Shaping a minibinder for an Immunity protein 63 domain

Our target is an Immunity protein 63 domain-containing protein from Bacillota, possibly just one domain of it: MNRHIIYKEIESIAKNHNIRFDEQYLRCGRGLDCGELCVDYSVLEGYILFSYDRASRTYYYSSKDKEEFLYIVFERLCIHNGFEYELKNRKSLNIFSYELNDDTRKVAFEYSLKQLREISVGWMERTFSEYERLLNIRRTNKNVYFDKQEMIFKSK

We start from this 69-residue minibinder: MKKRNFNPDFFFLLVGSYKYQKLSPDSPEDKDKVRKYLLQHEILMTDEPVDEEEFNEYFDYLYEKYKSQ

Computed backbone of the complex, before any changes:
Amino acid sequence: MNRHIIYKEIESIAKNHNIRFDEQYLRCGRGLDCGELCVDYSVLEGYILFSYDRASRTYYYSSKDKEEFLYIVFERLCIHNGFEYELKNRKSLNIFSYELNDDTRKVAFEYSLKQLREISVGWMERTFSEYERLLNIRRTNKNVYFDKQEMIFKSK
Amino acid sequence: MKKRNFNPDFFFLLVGSYKYQKLSPDSPEDKDKVRKYLLQHEILMTDEPVDEEEFNEYFDYLYEKYKSQ
């Protein structure tokens, strides 16, 4: 097992599920010191996901459990794709709103969860609660929830 | 002094803002738009108060890195 084997597997999973595989965001081995995520492998630590920024390591995760590693990777890749999609489709950068339907994160989170579900319903189910929490943090009523049938966030 | 671990996506949000909203890195007005977007993003994606001075320093670092490409 080496980093190229797991990196190719990630790429293959993304392609098989029609998920954008952004090689500038998720790299094999060495990064560009821009905070991008890098995939590696060692016998001692297992599967590794890390990043560097300003010559400091800003993120590190390792697991010998491939399923857990793949979940973490795809959760990061799918939310990255979600925000990219939102940026491509909005009319203005001044679109953060406390109203749910105007909150640009709603679009990004929904896009991410739909991609995760394509790979694994369980991965989507592990993830949506954190996005609910984030959407509720700055709201008075704390009434946002995820409708798993429609795959959208709603207010009660 | 230790750097705060800002969201690793910040650089890509900066790049995406210029690219997909067709903004100019040479425009001070566009720079301010991107700064405001990223600041709001950090405020909304974290539980902790955001130190705006620390954020602005990090933003300027990423902006200069982007321009040097």

The site centres on a target helix bearing H80, F83, E84 and L87. To one side lie L93, F96, R105 and L134; to the other, Y25, C34, D53 and R54. All structures here are predictions, and effects on binding come from scoring their interfaces, not from experiment. Each candidate is built on the best so far, the working design. Changed residues are always the binder's, and the partners they touch are the target's.

1. We begin with Y20V, in the binder's first helix, where tyrosine hydrogen-bonds to target E84 and packs against L87 and K88. Predicted affinity is far lower. Valine keeps L87 and K88 but loses E84, probably for lack of reach and a hydroxyl.

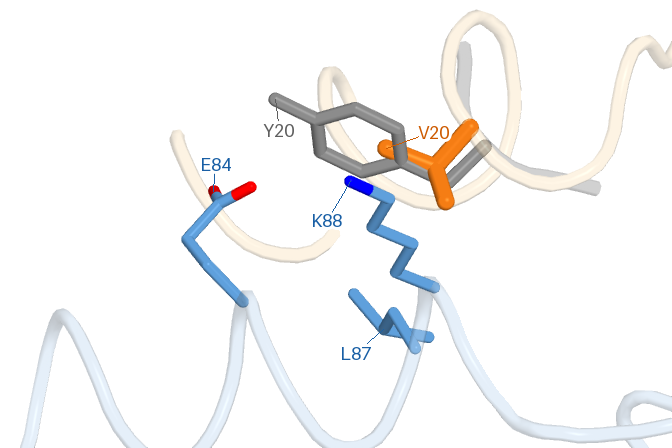
Y20V beside target E84, L87 and K88, with the old side chain gray, the new one orange and target residues blue. Throughout, dashed lines are the polar contacts of just the one model drawn; some don't hold up in repeat predictions, and the text doesn't count them.

2. Next door, Q21L replaces a glutamine that hydrogen-bonds to the backbone of L87 and R90. The ranking hardly moves, so we keep glutamine. Leucine lies along the target loop from R90 to L93, where packing may offset the lost bonds.

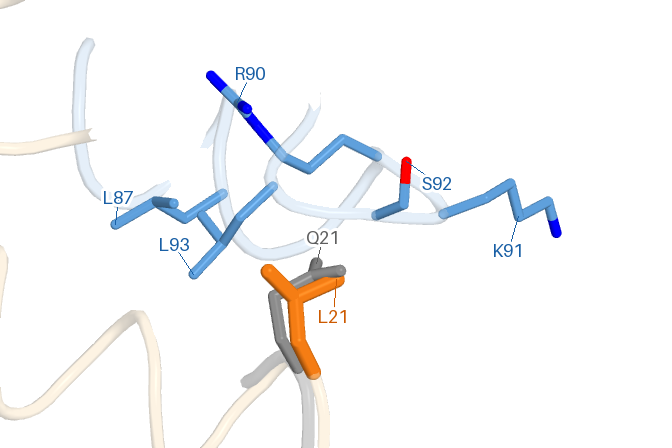
Q21L with target L87 and R90 through L93.

3. Now take L13M/Y37Q/M45L/Y61Q. The original residues touch, in order, F83; L87, R90 and L93; the hydrophobic patch of F83, F109 and L134; and R54. By the model, this candidate is much less likely to bind. It has no reliable placement, so the contacts cannot tell us why.

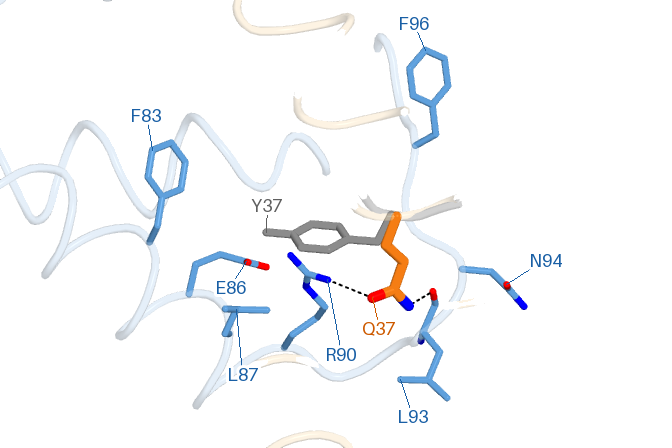
Y37Q near target L87, R90 and L93.

4. In the third helix, K65L removes a lysine that rests on C34 and hydrogen-bonds to the D33 backbone. Predicted affinity is about level, and lysine stays. Leucine still covers C34, suggesting that the bond is dispensable.

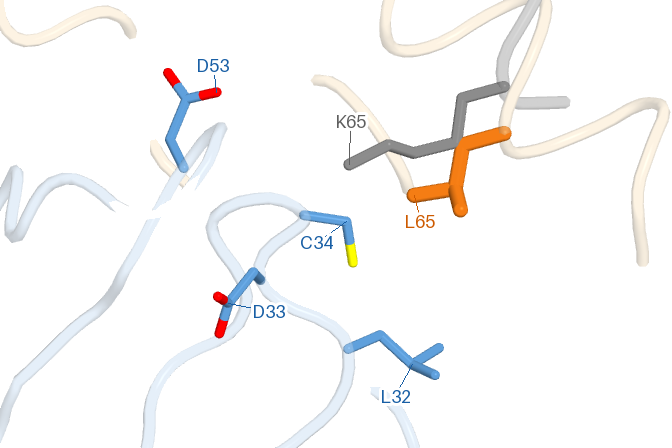
K65L beside target D33 and C34.

5. In G16P/Y37A/D47E/Y58W, the glycine grazes L87, Y37 covers L87, R90 and L93, D47 pairs with R133, and Y58 hydrogen-bonds to D53. The candidate ranks far worse. The R133 and D53 links survive, but alanine retains only L93. That lost packing, or proline straining the first helix, could be responsible.

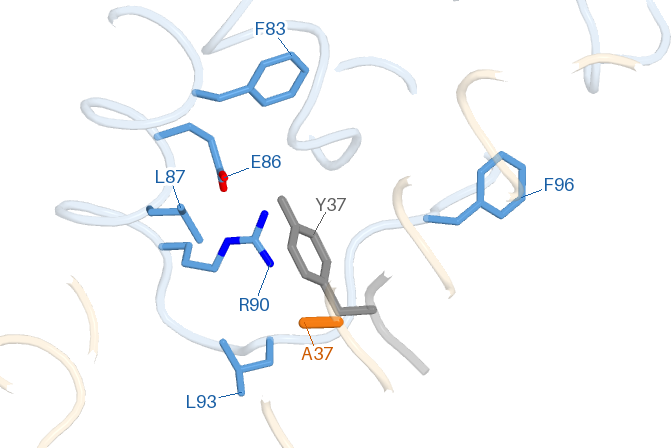
Y37A with target L87, R90 and L93.

6. M45Y alters the end of the second helix, where methionine nestles against F83, R105, F109 and L134. This one is predicted to bind more weakly. Tyrosine only skims R105, L134 and I137; a flexible chain presumably fits this patch better than a rigid ring.

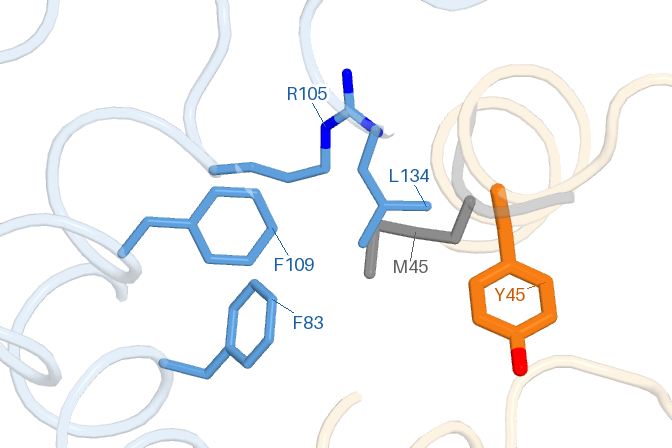
M45Y at target F83, R105, F109 and L134.

7. K3R/L13M/Q40L/T46L changes residues that meet R54, F83, F96 and, through the binder's backbone, R138. The result is far inferior by the score. The model finds no convincing arrangement, leaving the cause open.

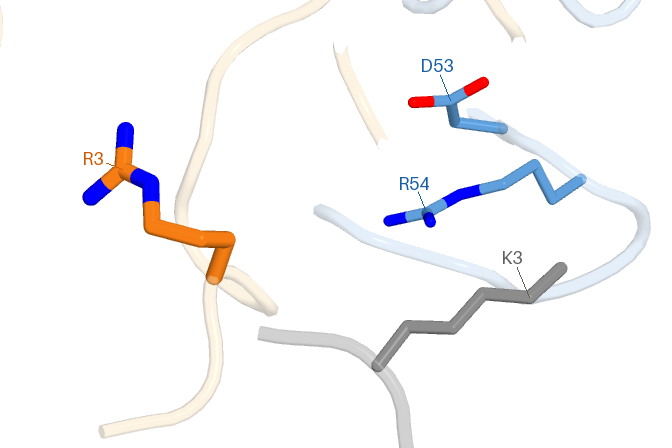
K3R, laid onto the working design's pose, near target D53 and R54.

8. Consider N5M/L44V/M45L/Y58R. N5 touches target T58, L44 lies on F96 and R105, M45 fills its hydrophobic patch, and Y58 bonds to D53. Predicted affinity falls. Arginine makes a salt bridge with D53, but valine loses F96 and its backbone bond to R105, and leucine loses F83 and F109. Looser packing there plausibly outweighs the new bridge.

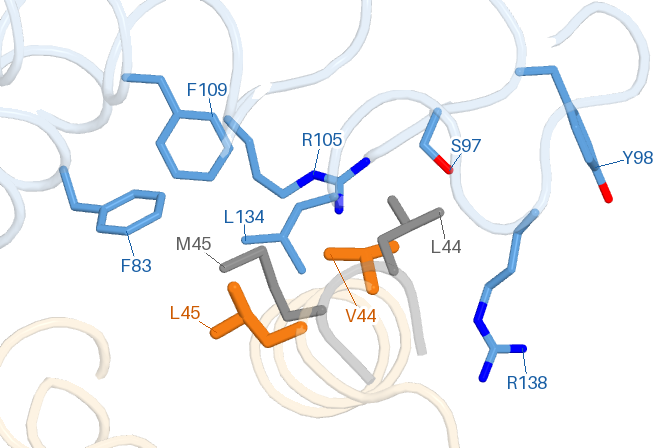
L44V/M45L among target F83, R105, F109 and L134.

9. Y37F strips the hydroxyl from the second-helix ring that covers L87, R90 and L93. It ranks about the same, and tyrosine remains. Phenylalanine keeps those partners, so the ring appears to do the work.

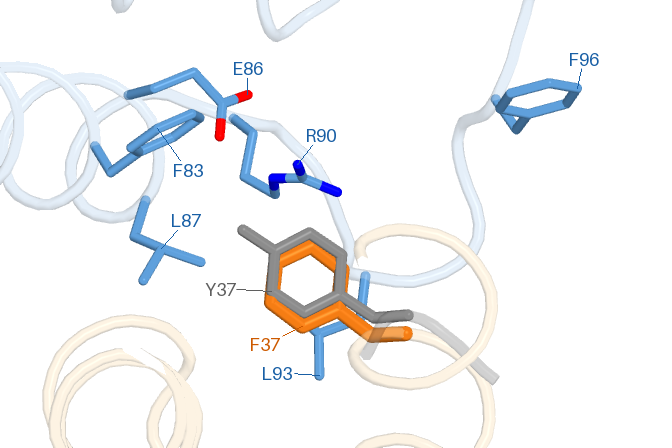
Y37F against target L87, R90 and L93.

10. R4L/F6Y/V34A/Y37E changes that ring along with R4 and F6, which brush R54, and V34, which brushes L93. Binding is predicted to be much weaker. No dependable complex emerges; a carboxylate facing target leucines is one suspect.

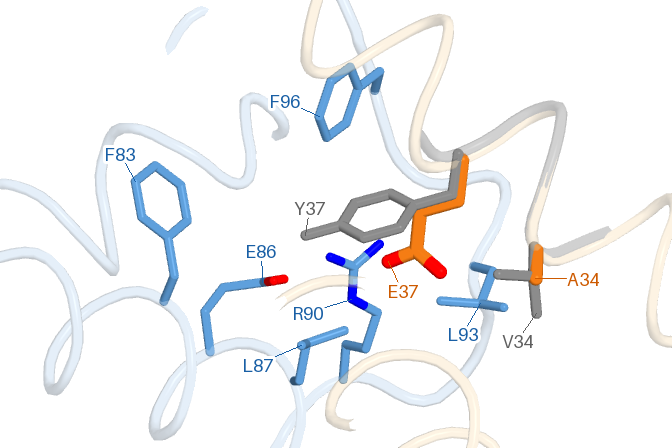
Y37E/V34A, laid onto the working design's pose, near target L87, R90 and L93.

11. Q40R lengthens a second-helix residue that leans on F96. The score is essentially unchanged, so glutamine stays. Arginine keeps F96 and hydrogen-bonds to Y98, but binder L44 slips off F96, perhaps cancelling the gain.

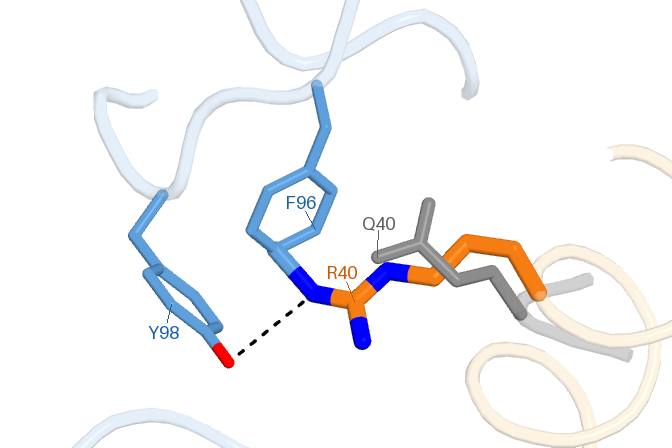
Q40R with target F96 and Y98.

12. In S17E/V34F/Y37D/Y58E, the first three positions border L93, while Y58 bonds to D53. The model finds this candidate far less likely to bind, and cannot place it with confidence. Acids beside greasy L93 and acidic D53 may be to blame.

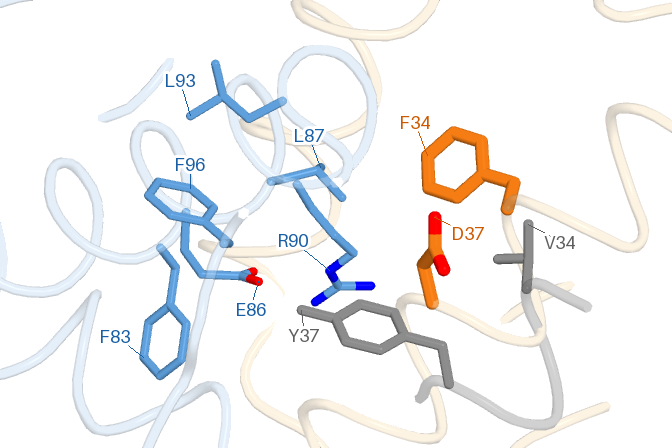
Y37D/V34F near target L87, R90 and L93.

13. G16Y puts a ring in the first helix, where glycine only grazes L87. The candidate is predicted to bind more tightly and becomes the working design. Tyrosine packs on H80 and E84 and hydrogen-bonds to D22 and H80. It seems to fill vacant space while offering its hydroxyl to polar neighbours.

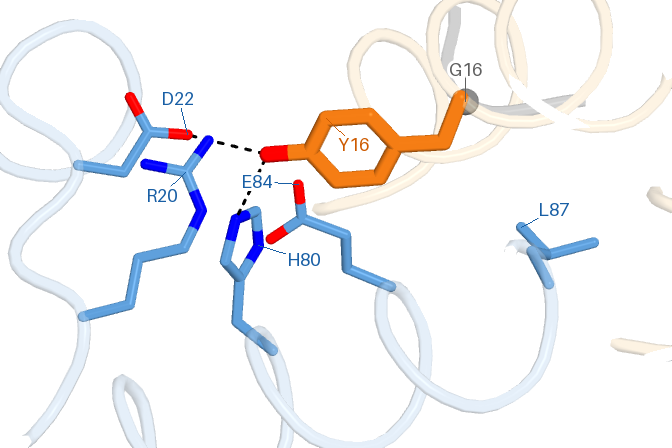
G16Y among target D22, H80, E84 and L87.

14. Y16H/Y20I/Q21M/L44A replaces that tyrosine, the one bonded to E84, the glutamine on the R90 loop, and the leucine against R105. It ranks worse. Histidine bonds to E84 but misses D22, while isoleucine and methionine offer only packing; alanine keeps the backbone bond to R105. Lost hydrogen bonds along the first helix may explain the drop.

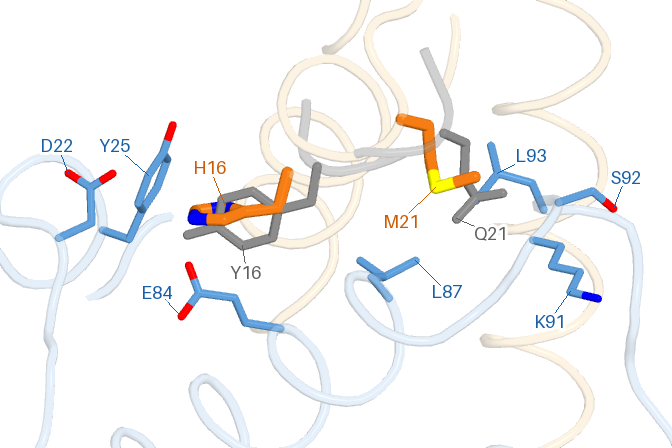
Y16H/Q21M with target D22, E84, S92 and L93.

15. Next is R4I/F12L/L13V/Q40E. F12 spreads over Q24, Y25, E36 and H80, Q40 touches F96, R4 brushes R54, and L13 skims F83 and L87. Predicted affinity drops sharply. Leucine loses E36, glutamate shifts to I95, and binder D9 no longer bonds to Y25. These modest shifts do not explain so large a fall.

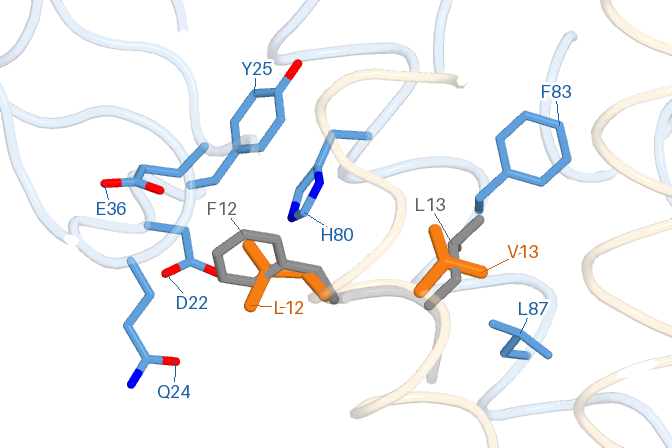
F12L/L13V near target Y25, E36, H80 and F83.

16. With K3V/Y20D/Q21M/L44F, we change a lysine skimming target T58, the tyrosine bonded to E84, and the residues on R90 and R105. This candidate is far inferior by the score. Methionine and phenylalanine both find packing, but aspartate sits close to E84, probably turning a hydrogen bond into repulsion.

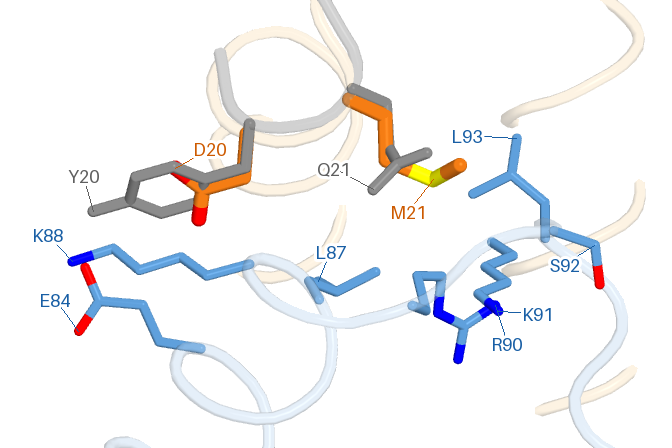
Q21M/Y20D beside target E84, L87, K88 and R90.

17. Y16T/K33E/Y61R/K65R alters the ring on D22 and H80, a lysine grazing N94, and the residues on R54 and C34. The model predicts weaker binding. Glutamate bonds to N94 and both arginines pair with D53, yet they also approach positive R54, and threonine loses D22 and H80. Either cost could outweigh the gains.

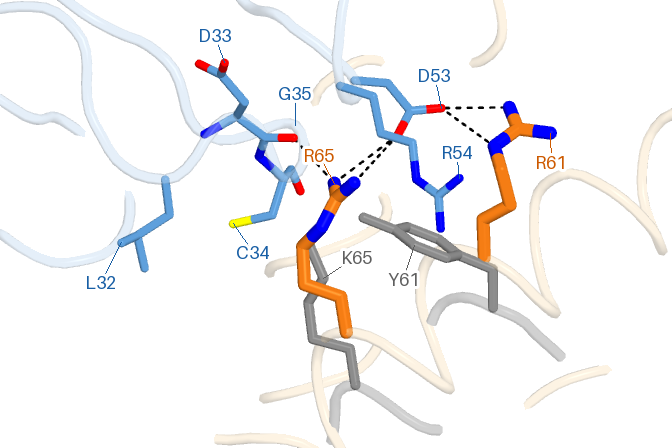
K65R/Y61R near target C34, D53 and R54.

18. In F11Y/F12P/Q21H/L44D, the old residues rest on C34, the Y25 and H80 surface, the R90 loop, and R105. The candidate ranks better, and we carry all these changes forward. Tyrosine keeps C34, proline keeps Y25 and H80, and histidine bonds to the L87 backbone while packing on R90, S92 and L93. Aspartate adds a hydrogen bond to Y98 and may suit positive R105 nearby. Binder Y16 trades H80 for R20. No single change can be credited.

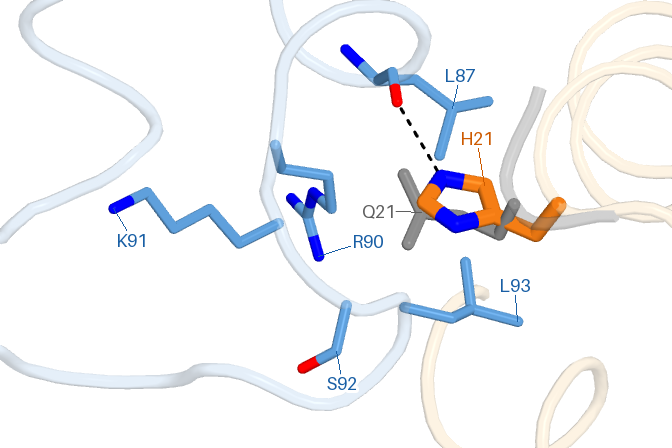
Q21H with target L87, R90, S92 and L93.

19. Y20R/Y58F/L62V/K65F replaces the tyrosine bonded to E84 and third-helix residues around C34, of which Y58 and K65 bond to the target's backbone. Predicted affinity is lower. The new third-helix residues still pack on C34 but lose those bonds, and arginine leaves E84 for K88. Those losses likely contribute.

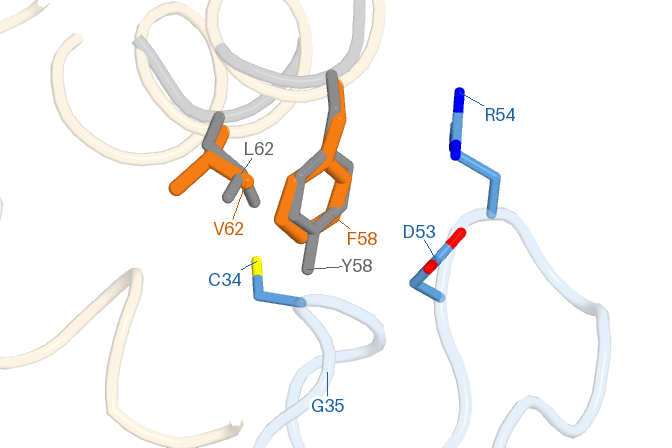
Y58F/L62V beside target C34, D53 and R54.

The best design overall is candidate 18, carrying F11Y/F12P/G16Y/Q21H/L44D. It ranks far better than the start, with a confidently predicted interface: MKKRNFNPDFYPLLVYSYKYHKLSPDSPEDKDKVRKYLLQHEIDMTDEPVDEEEFNEYFDYLYEKYKSQ

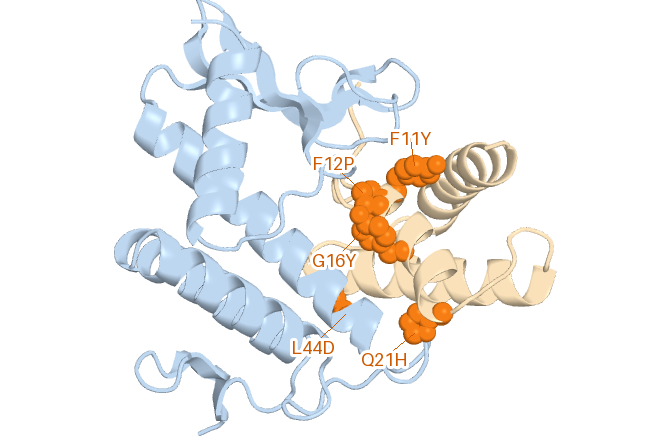
The final complex, with the target pale blue, the binder pale orange and side chains that differ from the start as orange spheres.

So what does this target want? The predictions favor tyrosines at binder positions 16 and 20, long enough to pack along the target's central helix and hydrogen-bond to D22 and E84. They favor flexible methionine at 45, against F83, F109 and L134. At 37, over L87, R90 and L93, tyrosine and phenylalanine serve equally well.

The edges look more forgiving. Position 21 accepts polar or hydrophobic side chains, 40 accepts arginine, and 65 accepts leucine. Proline at 12, histidine at 21 and aspartate at 44 are supported only as part of a group, with tyrosine at 11.

The predictions argue against valine at 20 and a bulky ring at 45. More tentatively, since these changes came in combinations, avoid shrinking 16, losing the ring at 37, facing target E84 with an acid, or crowding target R54 with positive charge.